Reshaping a nanobody against a bacterial sulfurtransferase

An exposed tyrosine sits beside a phenylalanine on a helix of this gammaproteobacterial sulfurtransferase, forming an aromatic patch flanked by acidic residues. Our binder is a nanobody aimed at that patch. All structures and changes in binding described here are computed predictions, not experimental observations.

Target sequence: MLAELARDEDGFLINRNQWSEGVAEAMALEDGLTLTASHWDIIYFMQAYYDEFNHQPNARLFARAIKKKLGAEKGASIYLYKLFPDGPLKYANKYAGLPIPPSCI

Starting nanobody: QVQLVESGGGLVQAGDSLRLSCAASGRNLFFLKMGWFRQAPGKERERVASIRFFEEKQDYADSVKGRFTISRDNAKRTLYLQMNTLKPEDTAVYYCAAERGNPGYYWGQGTQVTVSS

Predicted structure:
């Protein structure tokens, strides 16, 4: 599945048109992560944010947007890092099939 | 398979109010731009109102401005349309919709609103 997809050196999908939930799950599994319903809420949130604003937030704005729209618990650093241990903004975008955020380069 | 369910339609008199509800059951649907459309007999489906998730910007058709209010309840994953000062020309089947990507919509089954003189 992943072997036939164009990906950058960090494993991010180059062509968003090739994204699917199955691709996201495969990318996460490659990183040692099994995507739960809670992960999917954050991944879909990131996709909707990108679709509405045509850019990505920085990590602080991302957490604040989640807090405002999904509640204070879900916007807390401890909650987000539990879901995405290596960086919530970076990996939510990776599994959303979106570009690596500029603040994560 | 329908993931949007409208309710609250009915038969009312001109000048009355109705509140339509739309329950969104899809995990990813409620984050989308959502709206209400209507279709009167013999006419094309037209947009009535829409609301964005993040900016919460509301847009209305000119024919309903000042009379209709779109809103959402994130906890209940429910979209509303408050329809005040109803007129016979508001008679139509009202559809809840969620906009997804390249011009596509998820549609509900519709709820009939009939406004008699």
């Amino acid at each position: 599945m992943l072997a036939e997809l164009a990906r950058d050196e960090d494993g991010f999908l180059i062509n968003r048109n090739q994204w699917s939930e199955g691709v996201a799950e495969a990318m996460a599994l490659e990183d040692g992560l099994t995507l739960t319903a809670s992960h999917w809420d954050i991944i879909y949130f990131m996709q909707a944010y990108y679709d509405e604003f045509n850019h990505q937030p920085n990590a602080r704005l991302f957490a604040r947007a989640i807090k405002k729209k999904l509640g204070a618990e879900k916007g807390a650093s401890i909650y987000l890092y539990k879901l995405f241990p290596d960086g919530p903004l970076k990996y939510a975008n990776k599994y959303a099939g979106l570009p690596i955020p500029p603040s994560c380069i | 398979q329908v993931q949007l369910v409208e309710s609250g339609g009915g038969l009312v008199q001109a000048g009355d109010s109705l509140r339509l509800s739309c329950a969104a059951s899809g995990r990813n649907l409620f984050f989308l731009k959502m709206g209400w459309f209507r279709q009167a007999p013999g006419k094309e489906r037209e947009r009535v109102a829409s609301i964005r998730f993040f900016e919460e910007k509301q847009d209305y058709a000119d024919s309903v401005k000042g009379r209709f209010t779109i809103s959402r309840d994130n906890a209940k994953r429910t979209l509303y349309l408050q329809m005040n000062t109803l007129k016979p020309e508001d008679t139509a089947v009202y559809y809840c919709a969620a906009e997804r990507g390249n011009p596509g919509y998820y549609w509900g089954q519709g709820t009939q609103v009939t406004v008699s003189s």

Residues are numbered sequentially along each chain, not by an antibody scheme. The nanobody starts out touching the target with two of its binding loops, CDR1 and CDR2. Each design is made from, and compared with, the best so far, called the parent.

What happens when Phe54→His puts a more polar ring in the binder's CDR2? Predicted affinity falls sharply. The phenylalanine lies against target Phe45, Ala48, Tyr49, Glu52, Phe53 and Lys69, a largely hydrophobic surface that probably suits histidine poorly. The variant has no reliable pose to confirm this.

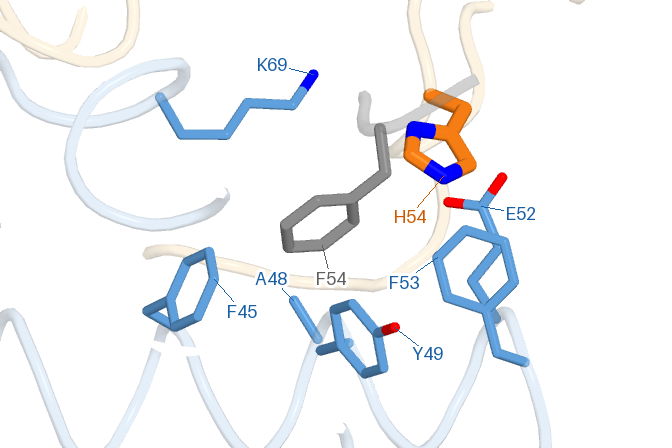
Phe54→His, with the old side chain gray, the new one orange, and target residues including Phe45, Tyr49 and Phe53 blue. Throughout, dashed lines are the polar contacts of just the one model drawn; a bond that most other predictions lack is treated as absent in the text.

How does Phe31→Glu fare in CDR1? It is predicted to diminish binding. Binder Phe31 touches target Tyr44, Phe45 and Leu70. The new complex cannot be modelled with confidence, but burying a charge among those side chains is likely to be costly.

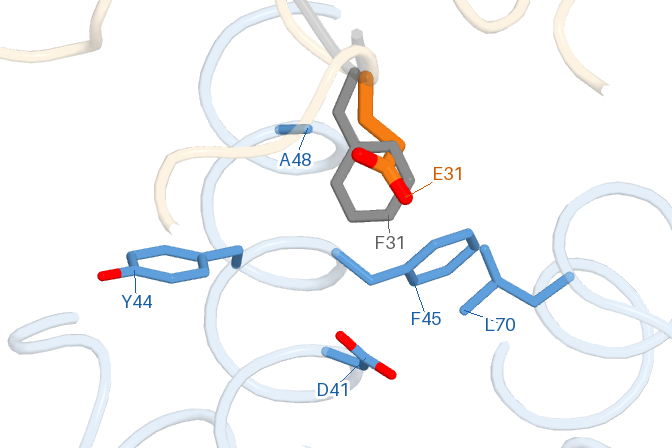
Phe31→Glu beside target Asp41, Tyr44, Phe45 and Leu70.

What about Phe54→Tyr, which adds a hydroxyl to the binder's ring? This design underperforms in silico, and its placement is uncertain. The surface around target Phe45 and Tyr49 may offer the hydroxyl neither room nor a partner.

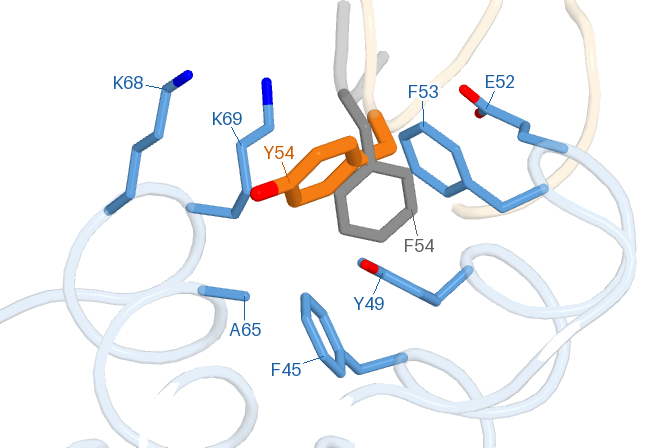
Phe54→Tyr near target Phe45, Tyr49, Phe53 and Lys69.

Does Arg52→His in CDR2 make a difference? The swap is predicted to be tolerated, with binding about unchanged, so the parent stays. Either residue touches target Glu52, which suggests that arginine's charge matters little here. Binder Phe53 loses contact with target Phe45 at no evident net cost.

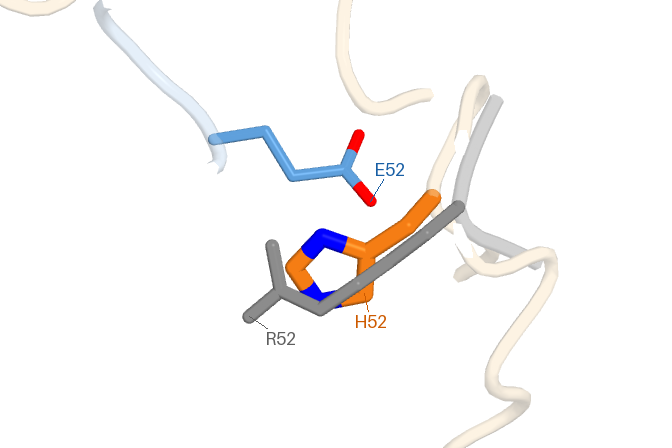
Arg52→His next to target Glu52.

What follows if Phe53→Ser removes the neighboring binder ring? Predicted affinity decreases. In the parent, the ring rests on target Phe45 and Lys69, while the backbone hydrogen-bonds to that lysine. Serine presumably covers too little of this surface, though no dependable pose emerges.

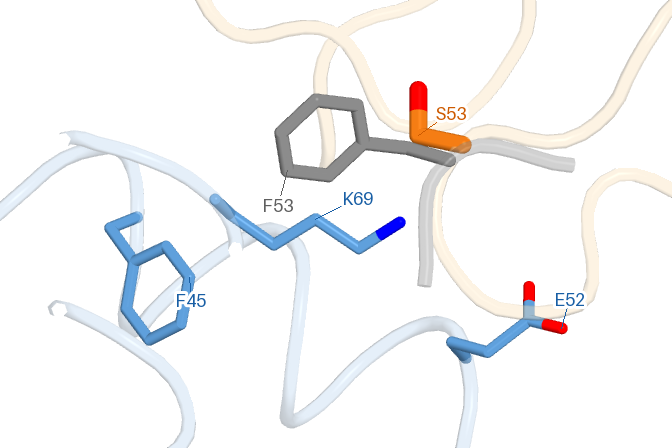
Phe53→Ser with target Phe45, Glu52 and Lys69.

How do Phe54→Ile in CDR2 and Gly101→Ser in CDR3 work together? The pair is predicted to boost binding, and this design becomes the parent. Isoleucine keeps the ring's contacts except those with target Lys69, and binder Phe31 now reaches target Asp41. Neither residue at binder position 101 touches the target steadily, so isoleucine is the likelier contributor, but the two effects cannot be separated.

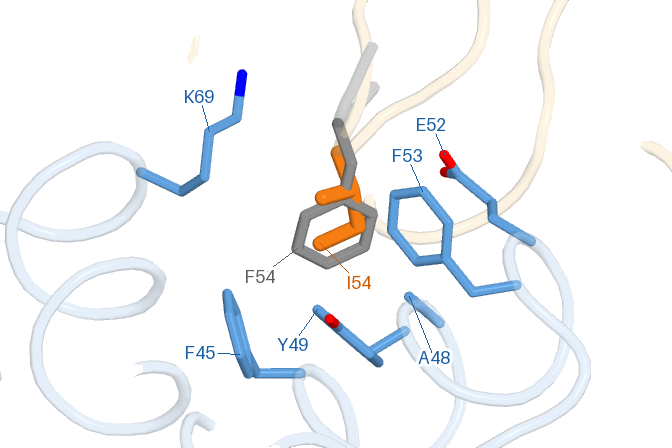
Phe54→Ile among target Phe45, Ala48, Tyr49 and Phe53.

Does the binder's side-chain shape matter when Ile54→Leu trades one isomer for another? Leucine is predicted to be damaging. It gains contact and a backbone hydrogen bond with target Lys69 but loses target Ala48. Isoleucine, which branches closer to the backbone, may fit more snugly.

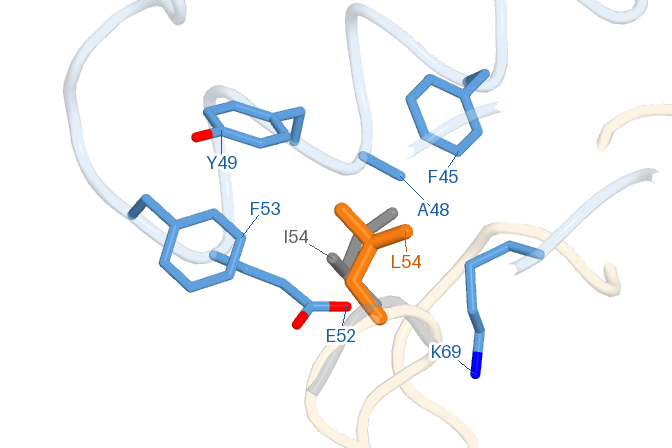
Ile54→Leu against target Phe45, Ala48, Tyr49 and Lys69.

What does Glu55→Ser do in CDR2? Predicted affinity rises, and the swap is carried forward. The glutamate touches target Phe53 but lies close to the like charge of target Glu52. Serine gives up the ring contact, keeps the backbone hydrogen bond to Glu52 and adds another hydrogen bond to it. Replacing repulsion with a polar partnership plausibly explains the gain.

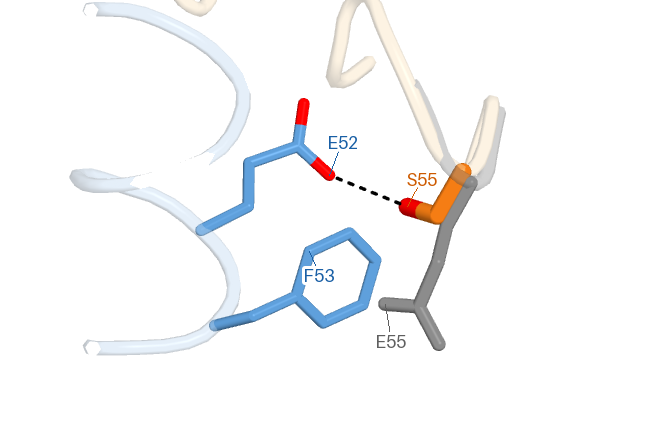
Glu55→Ser beside target Glu52 and Phe53.

With serine next door, how does the binder respond to Ile54→Leu? It again underperforms in silico. This time leucine retains target Ala48 as well as adding target Lys69, so the contacts do not explain the result, and losing Ala48 cannot be the general reason leucine trails.

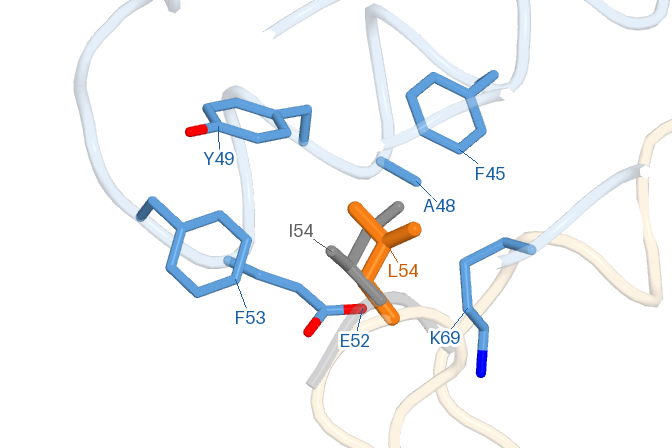
Ile54→Leu with target Ala48, Tyr49, Glu52 and Lys69.

What if Phe31→Ile replaces a CDR1 ring with a branched chain? Predicted affinity increases, giving a new parent. Both residues touch target Asp41, Tyr44, Phe45 and Leu70, but the nanobody shifts. Binder Leu29 replaces Asn28 against target Tyr44, and binder Arg27 gains a salt bridge to target Glu25, while binder Arg77 loses one to target Asp41. The smaller hydrophobic residue may let the loop settle more favorably.

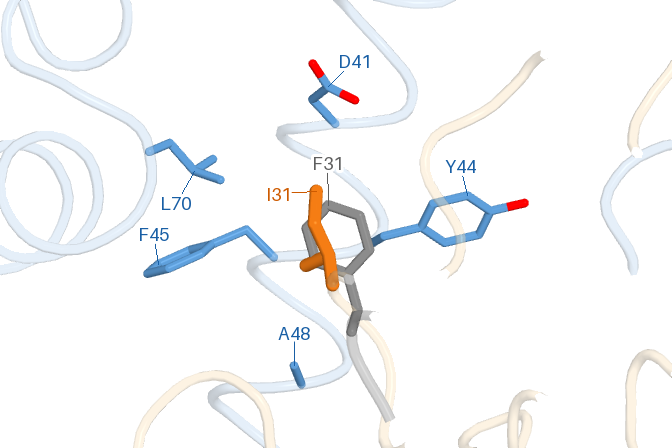
Phe31→Ile among target Asp41, Tyr44, Phe45 and Leu70.

How does the same loop take Leu29→Trp? The swap is predicted to diminish binding greatly. Leucine leans on target Tyr44, whereas tryptophan finds no lasting contact, and binder Ile31 loses target Asp41 and Phe45. The double ring is probably too bulky for this arrangement.

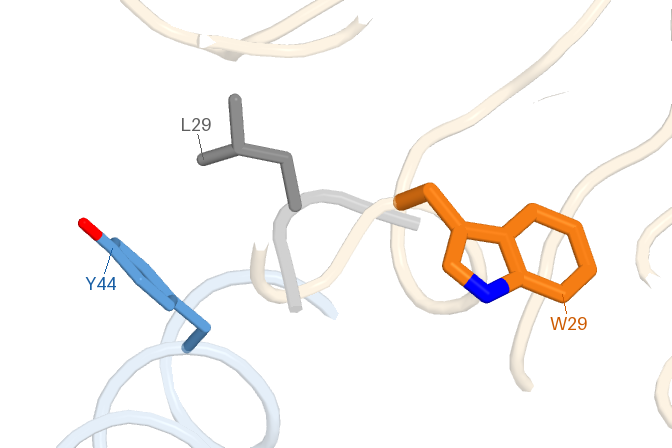
Leu29→Trp near target Tyr44.

What comes of a branched chain in CDR2, through Phe53→Val? Predicted affinity falls steeply, and the variant cannot be placed reliably. In the parent, this ring spans target Phe45, Lys69 and Leu70. Valine, like serine, is probably too short, so hydrophobicity alone seems insufficient.

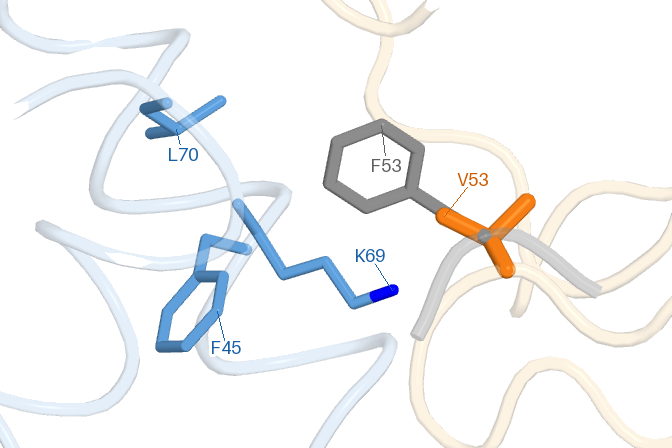
Phe53→Val with target Phe45, Lys69 and Leu70.

What is the effect of Tyr106→Lys in CDR3? It is predicted to be advantageous and joins the parent. Tyrosine touches and hydrogen-bonds to target Glu21, which lysine only grazes. Elsewhere, binder Arg100 gains a salt bridge to Glu21, and binder Ser101 and Asn102 gain backbone hydrogen bonds to target Asp51 and Arg16, respectively, although CDR2 loses backbone bonds to target Glu52. The benefit may be indirect, with CDR3 resettling on an acidic surface.

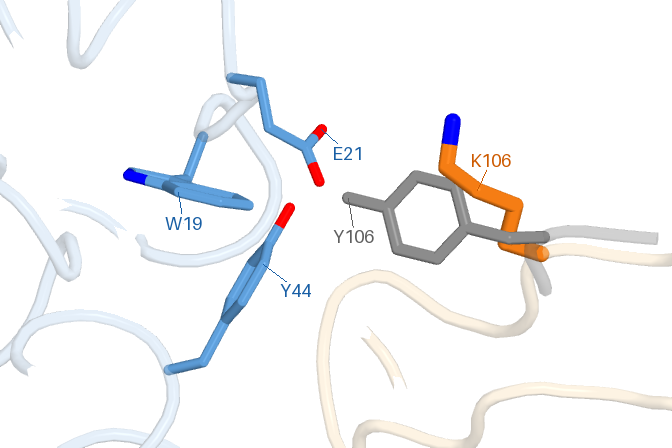
Tyr106→Lys near target Trp19, Glu21 and Tyr44.

Where does Leu32→Tyr in CDR1 lead? The design underperforms by a wide margin in silico. Leucine touches target Tyr44, while tyrosine meets target Ala48, Asp51 and Glu52 in a shifted pose. Binder Leu29 loses Tyr44 too, and binder Arg27 leaves target Trp40, suggesting that the larger residue unseats the loop.

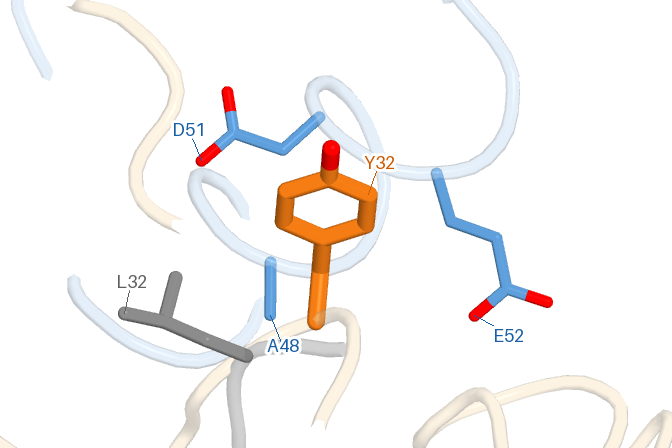
Leu32→Tyr by target Ala48, Asp51 and Glu52, with the old binder laid onto the new pose.

How does a flexible chain compare, with Leu29→Met in the binder? Predicted affinity decreases. Methionine still touches target Tyr44, and binder Ser55 even regains its backbone bond to target Glu52, so the contacts offer no clear cause. Leucine's compact shape may simply suit the spot.

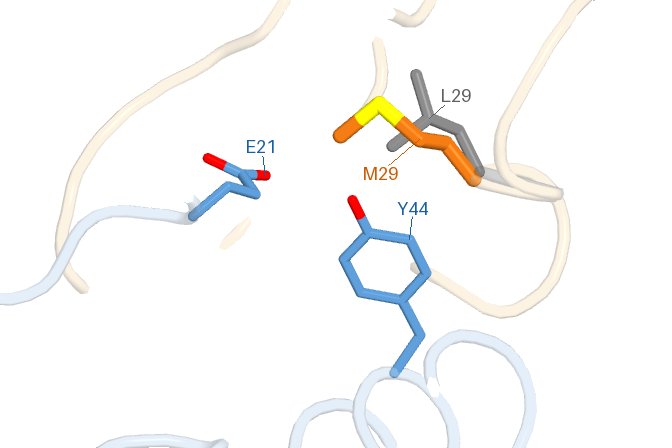
Leu29→Met beside target Glu21 and Tyr44.

What happens when the binder takes both Phe53→Tyr and Ser101→Asn? The combination is predicted to be severely damaging. Tyrosine holds target Lys69 but loses Phe45 and Leu70, while asparagine loses serine's hydrogen bonds to target Arg16 and Asp51. The pose shifts as well, and either swap, or both, could be responsible.

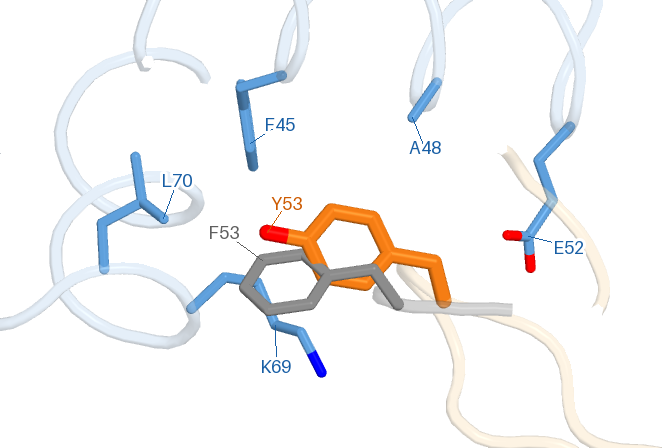
Phe53→Tyr with target Phe45, Glu52, Lys69 and Leu70.

What does restoring the CDR1 ring with Ile31→Phe do now? Predicted affinity falls a long way. The ring touches the same target residues, but binder Asn28 again replaces Leu29 at target Tyr44, and binder Arg27 trades target Glu25 and Trp40 for Asp41. This reversal supports the idea that position 31 governs how its neighbors sit.

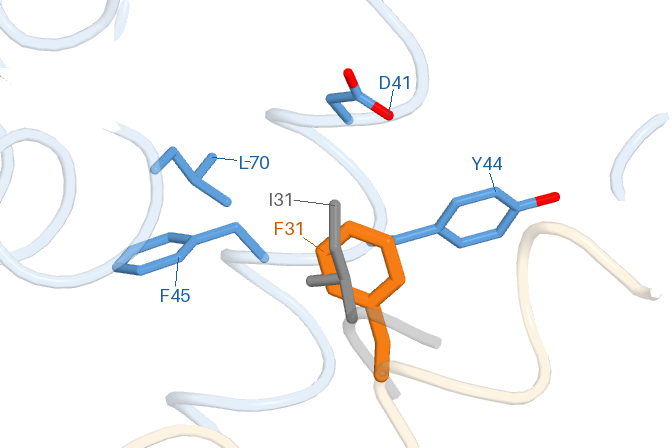
Ile31→Phe among target Asp41, Tyr44, Phe45 and Leu70.

The best design carries Phe31→Ile, Phe54→Ile, Glu55→Ser, Gly101→Ser and Tyr106→Lys, and it far outperforms the starting nanobody in silico, with a confidently modelled interface.

Final sequence: QVQLVESGGGLVQAGDSLRLSCAASGRNLFILKMGWFRQAPGKERERVASIRFISEKQDYADSVKGRFTISRDNAKRTLYLQMNTLKPEDTAVYYCAAERSNPGYKWGQGTQVTVSS

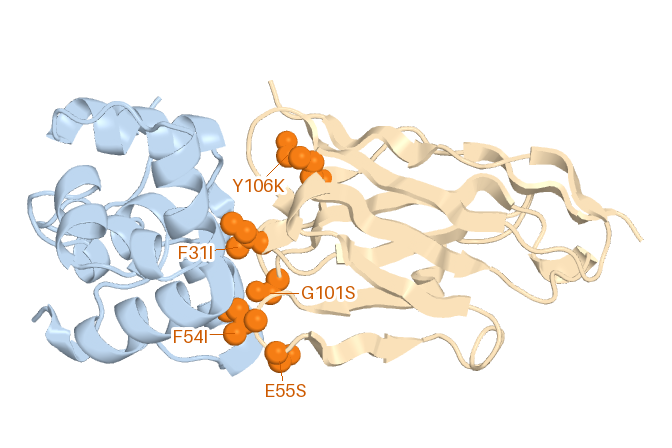
The final complex, with the target pale blue, the binder pale orange and side chains that differ from the start as orange spheres.

What, then, does this target want? The predictions favor closely fitted hydrophobic side chains around target Tyr44, Phe45 and Leu70. On the binder, that means isoleucine at 31 and 54, leucine at 29 and 32, and phenylalanine at 53. Around this core they favor polar partners: binder Ser55 for target Glu52, and binder Ser101 for target Arg16 and Asp51. Lysine is preferred to tyrosine at binder position 106, perhaps indirectly. Binder Arg27, Arg100 and Glu56 form modelled salt bridges with target Glu25, Glu21 and Lys69, respectively, though no swap tests them.

The predictions disfavor a negative charge at binder position 31 or 55, a ring at 31, polar rings at 54, short side chains at 53 and bulky aromatics at 29 or 32. Even leucine at 54 or methionine at 29 lowers predicted affinity, so shape appears to matter alongside hydrophobicity.